A surface rich in loops and acidic side chains poses an awkward chemical problem: a binder has to find nonpolar atoms to cover while leaving each polar group either a partner or access to water. The target here is the peroxide stress protein YaaA from Actinomycetes, and the binder is a nanobody. Nothing has been assayed, so all structures and effects on binding are model predictions.

Target sequence: MLLLLPPSEGKFAPDYGPTLDLDRLSFPELNQARSKVLSALMEVSRREDAAQSLNVGAKGAKEIIAQRDILTAPCAPARQIYTGVLYEAAQLHQGDDVMVFSGLFGVTRGEDFIPSYRLSMNVSLPGIGPLKTFWRNELAGWMPSKTMMRQVNGSQSQTISGTCNEIAIDHCPEDAEIEDIVDLRSELYRVTGPSSTEAHTRWWNIRIVDSKNKTISHMAKHYRGLLARALLDAPSQSVDEVARTIGTVTVEPKADVCQLTLVPENL

Starting nanobody: QLQLVESGGGLVQAGGSMRLSCAASGTIDLYSMGWHRQAPGKQRELVAKIVGTSTTYDDSVKGRFTISRDNTKNTVYLQMNSLKVEDTAVYYCAAAPIIGPARMYWGQGTQVTVSS

Computed backbone of the complex, before any changes:
């Protein structure tokens, strides 16, 4: 089971830690794209109109100044950097395996060391253009996976190990199980989606609403975090069973997604 | 446990047509149903999938193959038209639960052989 999380606007700025090292981040195939975004972010953050260009209010002014030198900033695990409502509810700790999407890095794992920063996906950057479009293009055909063994072997080694499992997960025997992918991202960060031709994944799209079927933006982040924690604590249970511990669940199947609608019990 | 039994395979000449059937041991309403194929020495690949009324096809079969389902008979069909030699494979019926356990159920397969 794989959890896809949004970033948060609220971040912890570490006082201590290693500086950013792209070669130590998960998904090194993204490092060329990440370098372009980092360079554009540092450039725009030095401009007189930085706050307008980054759509940042007065509370973010210190973050804009700090990220001019983002390559020397202390880093910590991404799960500790993000401090917003979802992350307060999720209470992520070491060993929790999550994928976090962001405008700066595309996607990282919860244990990846990143700096604090201020960059929304809804901006345009010099030399990049609209950031959401940039990441959609860079992540085209990219699929979340628990294993990187095939990709490493396919790019590096020509030796075939004695099983299909070392070559590619999608090349495994006919009795391979389904991977559940639970999409807890906000719409702004949905730069990847399900493939209609993928047979070995089940994509869960999560919608959180009140009893009148209306979205509840701030409370939705809280319940997304609670769902993330519940799923991480019960990895052997089905996604719909775990969601029912939080509220009333309706599932609508589609060709490439399972649409899960959750009405939280205390709402 | 859902059991799947394929039928309708055999030998057909290139340009011909064939219809495969997959009989399920229980209701299929809450399943994503699919046809997969495996040619000799190749990996198993998705051919067609149906979820509710929504259908999806591999690019190599679009416009030639049609997946359908009859929930009252617990049966899934694959209509194969304009058959090519490269369509020669063992065809497997598959079922994946829409909700509940993340597990696939498979039939034993049926051989389709397309001769030139």
């Amino acid at each position: 089971m794989l959890l896809l999380l949004p970033p948060s606007e609220g971040k912890f700025a570490p006082d201590y830690g290693p500086t950013l090292d792209l070669d130590r981040l998960s998904f090194p195939e993204l490092n060329q794209a990440r370098s372009k975004v980092l360079s554009a972010l540092m450039e725009v953050s030095r401009r007189e109109d930085a706050a307008q260009s980054l759509n940042v209010g007065a509370k973010g002014a210190k973050e804009i100044i700090a990220q001019r030198d983002i390559l020397t900033a202390p880093c910590a695990p991404a799960r500790q950097i993000y401090t917003g409502v979802l992350y307060e509810a999720a209470q992520l700790h070491q060993g929790d395996d999550v994928m976090v999407f962001s405008g700066l890095f595309g996607v990282t794992r919860g244990e990846d060391f990143i700096p604090s920063y201020r960059l929304s996906m809804n901006v345009s950057l010099p030399g990049i253009g609209p950031l959401k479009t940039f990441w959609r293009n860079e992540l085209a055909g990219w699929m979340p996976s628990k294993t990187m063994m095939r990709q490493v072997n396919g790019s590096q080694s020509q030796t075939i190990s004695g099983t299909c499992n070392e070559i590619a997960i999608d090349h495994c025997p006919e009795d391979a199980e389904i991977e559940d992918i639970v999409d807890l991202r906000s719409e702004l960060y949905r730069v990847t989606g399900p493939s209609s031709t993928e047979a070995h994944t089940r994509w869960w799209n999560i919608r959180i609403v009140d009893s009148k079927n209306k979205t509840i933006s701030h409370m939705a982040k809280h319940y997304r975090g609670l769902l993330a924690r519940a799923l991480l604590d019960a990895p052997s249970q089905s996604v719909d069973e775990v969601a029912r511990t939080i509220g009333t669940v309706t599932v609508e199947p589609k060709a490439d997604v399972c649409q899960l609608t959750l009405v939280p019990e205390n709402l | 446990q859902l059991q799947l039994v394929e039928s309708g395979g055999g030998l057909v000449q290139a340009g011909g047509s064939m219809r495969l059937s997959c009989a399920a041991s229980g209701t299929i309403d809450l399943y994503s149903m699919g046809w997969h194929r495996q040619a000799p020495g190749k990996q198993r690949e998705l051919v067609a999938k149906i979820v509710g009324t929504s259908t999806t096809y591999d690019d190599s079969v679009k416009g030639r193959f049609t997946i359908s389902r009859d929930n009252t008979k617990n049966t899934v069909y694959l209509q194969m038209n304009s058959l090519k030699v490269e369509d020669t494979a063992v065809y497997y019926c598959a079922a994946a639960p829409i909700i509940g356990p993340a597990r696939m159920y498979w039939g034993q397969g049926t051989q389709v052989t397309v001769s030139s």

Numbering is sequential along each chain and follows no antibody scheme. At the outset, the binder's CDR3 lies against target Ile178, Arg202 and their neighbors, while CDR2 meets Ser196, Thr197 and Pro253 through Ala255. Each variant is built on the current lead, initially this starting design.

As long as I99E is included, the binder is predicted to underperform the current lead. Binder Ile99 rests against target Trp204 and Val251, whereas the glutamate variant cannot be placed reliably. A carboxylate probably pays too much to shed water beside these nonpolar side chains.

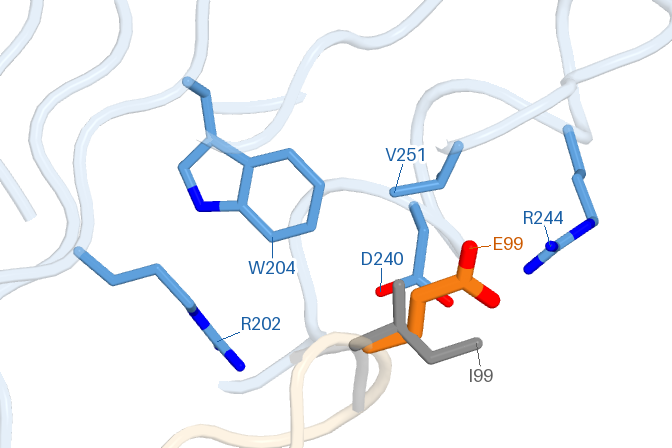
I99E overlaid on the earlier pose near target Trp204, Asp240 and Val251, with the old side chain gray, the new one orange and target residues blue. The close-ups each come from a single predicted structure, whose polar contacts are dashed; the discussion ignores those that don't recur across predictions.

For the V51Y and P101Y variant, the modelled interface binds far worse. Binder Val51 fits against target Pro253, Lys254 and Ala255, while binder Pro101 only grazes Arg202 and Ser238. With both tyrosines, no dependable binding geometry emerges. Crowding or loss of proline's rigidity could be responsible, and the two mutations cannot be judged separately.

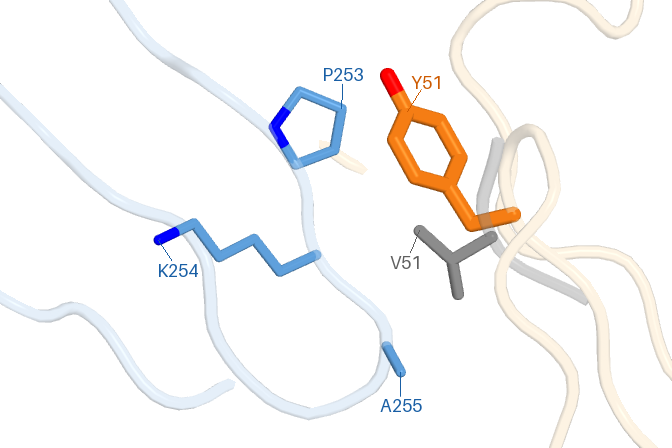
V51Y overlaid on the earlier pose beside target Pro253, Lys254 and Ala255.

Our model suggests that A96G greatly hinders recognition of the target. Binder Ala96 scarcely reaches target Ile178, so that contact alone hardly explains why the variant has no clear placement. Glycine may loosen the base of CDR3.

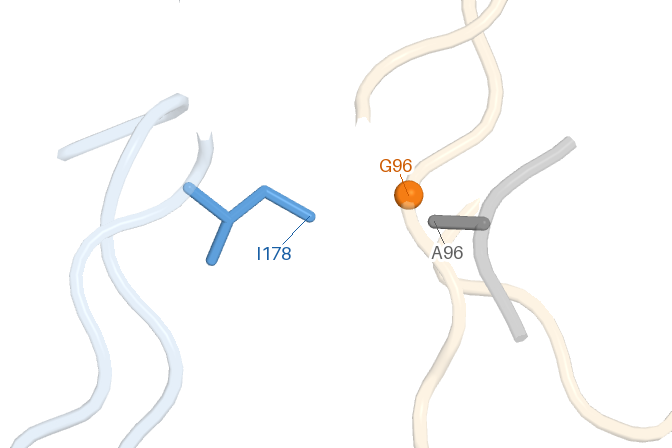
A96G beside target Ile178.

For this binder, R103M is predicted to help binding, and the variant becomes the current lead. Binder Arg103 merely brushes target Ile178, but methionine settles against Ala176. Despite the acidic surroundings, a flexible nonpolar chain seems more useful here than a charge without a steady partner.

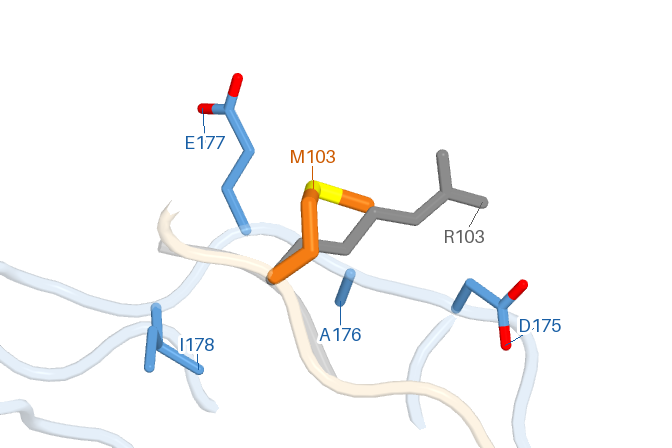
R103M near target Ala176 and Ile178, with the old binder overlaid on the new pose.

In the M104Y variant, the computed association is far weaker than in the current lead. Binder Met104 lies against target Ile178 and shares a backbone hydrogen bond with Ala176. Tyrosine leaves the complex poorly defined, perhaps because its rigid ring cannot fit while the two backbones stay paired.

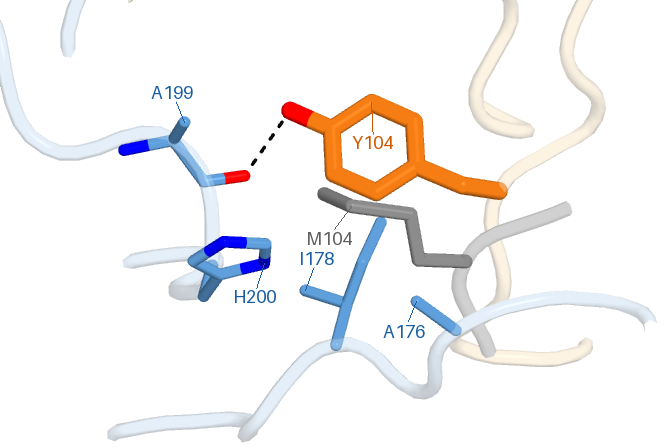
M104Y among target Ala176, Ile178, Ala199 and His200.

For M103Y with Y105R, the predicted verdict is strongly detrimental. Binder Tyr103 gives up methionine's close fit with target Ala176 for glancing contacts along that loop. Binder Arg105 reaches target Glu174, where the original tyrosine has no consistent partner, and the nanobody shifts position. Either mutation could account for the decline.

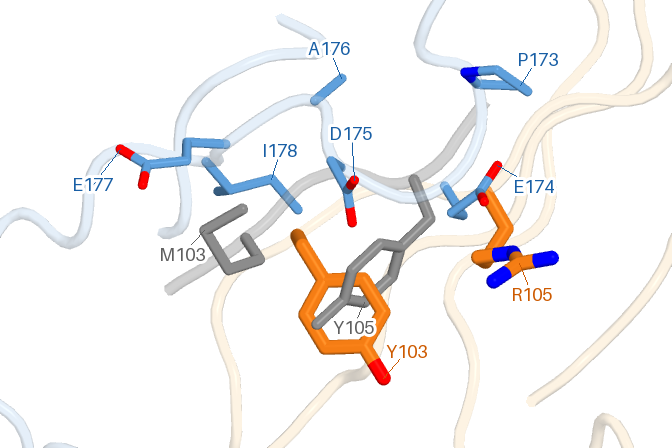
M103Y and Y105R along the target loop from Pro173 to Ile178.

With S54Y included, the binder is expected to outbind the current lead, and the mutation is kept. Binder Ser54 contacts only target Ala255, while tyrosine covers Lys254 too. The broad ring plausibly buries more of this loop's surface.

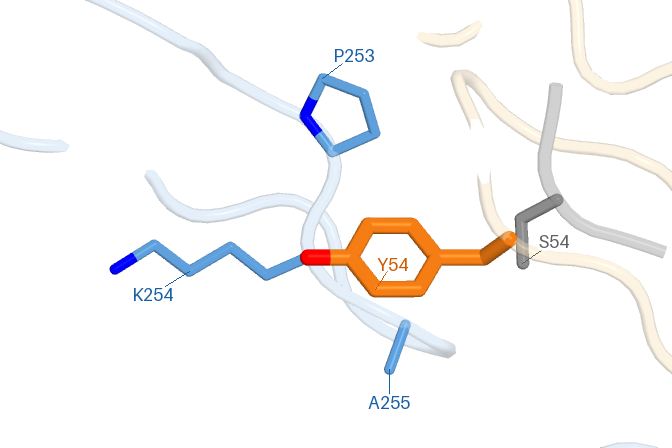
S54Y beside target Pro253, Lys254 and Ala255.

For the T56R variant, the interface is predicted to bind worse. The binder's new arginine preserves threonine's contact with target Ser196, adds a hydrogen bond to it and forms a salt bridge with Asp256. Elsewhere, binder Met103 gains contact with target Glu177, but binder Arg44 loses its salt bridge to target Asp175 and binder Leu46 leaves target Thr197. These framework losses may outweigh the gains.

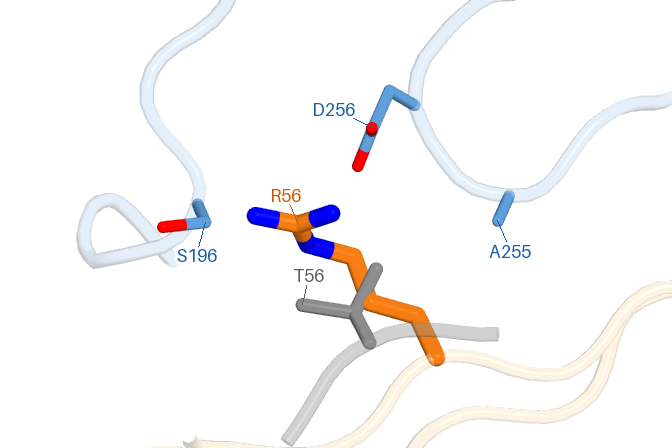
T56R near target Ser196, Ala255 and Asp256.

Our model suggests that K49R together with I99T enhances recognition, and both carry forward. In the current lead, binder Lys49 only skims target Ser196 and Glu198, whereas arginine hydrogen-bonds to the backbone of target Ala255. Binder Thr99 retains the contacts that isoleucine now makes with target Asp240 and Val251. Arginine's reach may help, as may threonine's mix of hydroxyl and methyl groups, but neither mutation is tested alone.

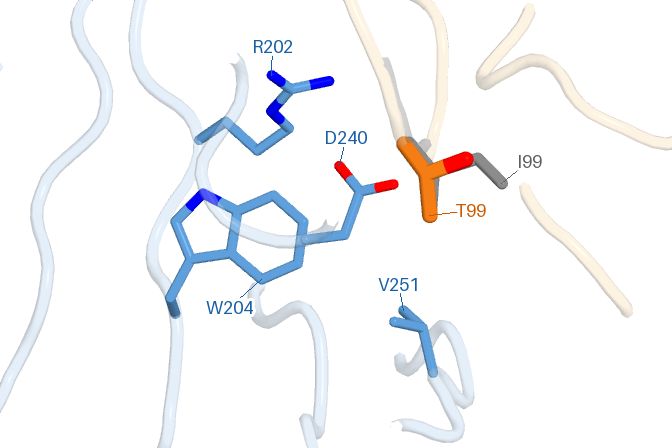
I99T among target Arg202, Trp204, Asp240 and Val251.

For this binder, A102D severely hinders predicted binding. Binder Ala102 nestles against target Ile178, and their backbones share a hydrogen bond. The aspartate variant finds no convincing arrangement, possibly because it brings bulk and negative charge to a close junction near target Asp180.

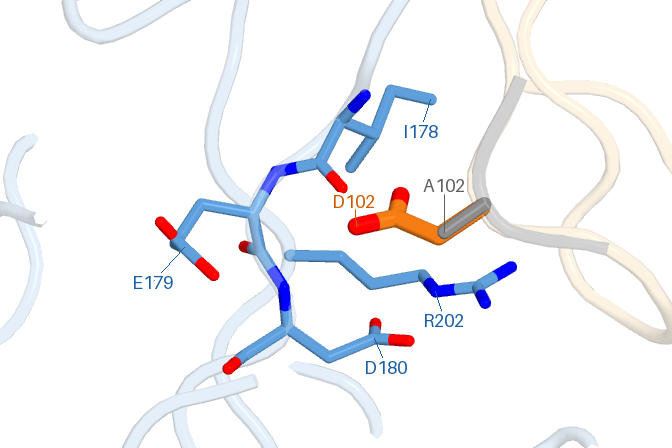
A102D overlaid on the earlier pose near target Ile178, Glu179, Asp180 and Arg202.

In the Y54S variant, modelled binding is weaker than in the current lead, so tyrosine stays. The binder's serine touches target Lys254 and hydrogen-bonds to the Ala255 backbone. Binder Arg49 also gains a hydrogen bond to the target Glu198 backbone, and binder Val51 meets Lys254. These additions apparently cannot replace an aromatic ring spanning Lys254 and Ala255.

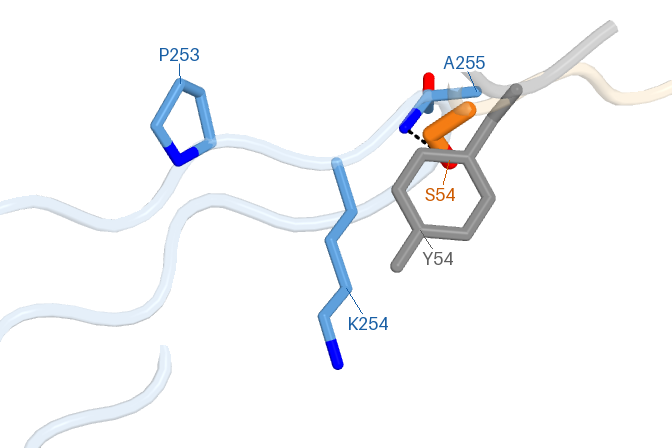
Y54S beside target Pro253, Lys254 and Ala255.

The computed verdict on P97E is strongly detrimental. Binder Pro97 hydrogen-bonds through its backbone to target Arg202, while the variant's placement is uncertain. Glutamate could in principle pair with that arginine, but proline's restraint on the loop probably matters more.

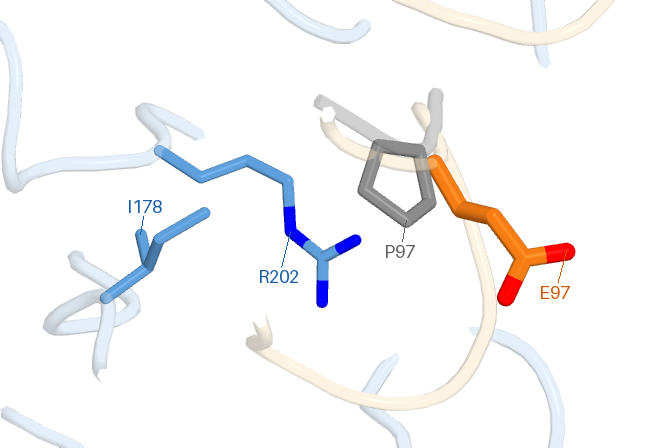
P97E near target Ile178 and Arg202.

As long as Y54F and G100N are included, the binder is predicted to fall far behind the current lead. Binder Tyr54 covers target Lys254 and Ala255, and the backbone of binder Gly100 hydrogen-bonds to target Arg202 and Asp240. The variant yields no trustworthy complex. Because phenylalanine keeps the ring, losing glycine's backbone freedom is the likelier cause, although the pair does not establish this.

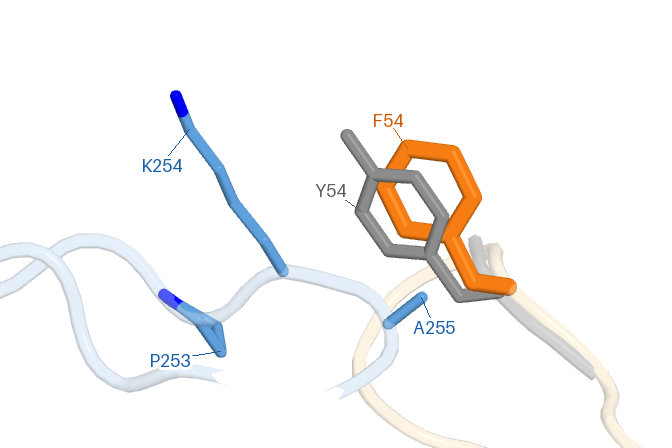
Y54F overlaid on the earlier pose beside target Pro253, Lys254 and Ala255.

For the A96V variant, the modelled interface binds better, and the mutation is retained. The binder's valine sits against target Ile178, which alanine hardly reaches. Binder Leu46 gains contact with target Ala199 and the backbone of binder Pro101 hydrogen-bonds to target Arg202, though binder Met104 loses its contact with Ile178. The trend from glycine through alanine to valine suggests a benefit from filling this space and stiffening the loop's base.

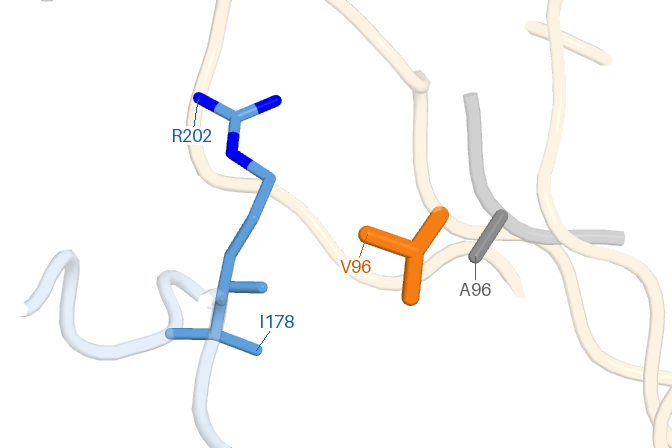
A96V near target Ile178 and Arg202.

The best design overall combines K49R, S54Y, A96V, I99T and R103M. It is predicted to bind far better than the start, with a confidently modelled interface.

Final nanobody: QLQLVESGGGLVQAGGSMRLSCAASGTIDLYSMGWHRQAPGKQRELVARIVGTYTTYDDSVKGRFTISRDNTKNTVYLQMNSLKVEDTAVYYCAAVPITGPAMMYWGQGTQVTVSS

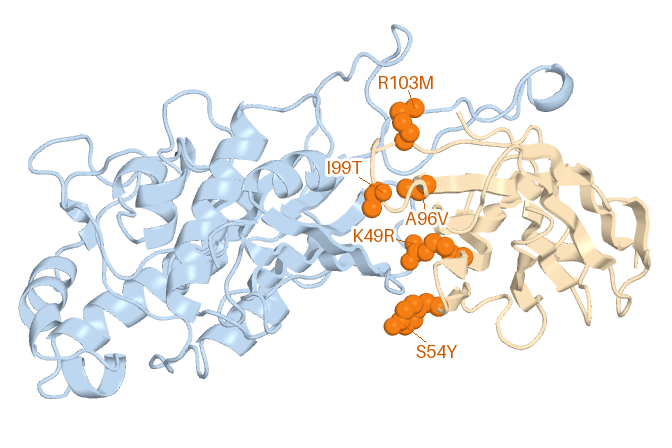
The final complex, with the target pale blue, the binder pale orange and side chains that differ from the start as orange spheres.

The predictions favor a binder whose CDR3 backbone hydrogen-bonds to target Ala176, Ile178, Arg202 and Asp240. That argues for keeping binder Pro97, Gly100, Pro101 and a small Ala102, with moderately sized nonpolar side chains at Val96, Met103 and Met104. In CDR2, they favor Tyr54 over target Lys254 and Ala255, with compact residues retained at 51 and 56. Binder Arg49, which ends up bonded to the target Glu198 backbone, and binder Thr99 are supported as a pair.

The predictions disfavor acidic residues at binder positions 97, 99 and 102, glycine at 96, tyrosine at 104 and arginine at 56, despite its salt bridge. Tyrosine at 51, 101 or 103, asparagine at 100 and arginine at 105 also merit caution, though that evidence comes only from paired mutations.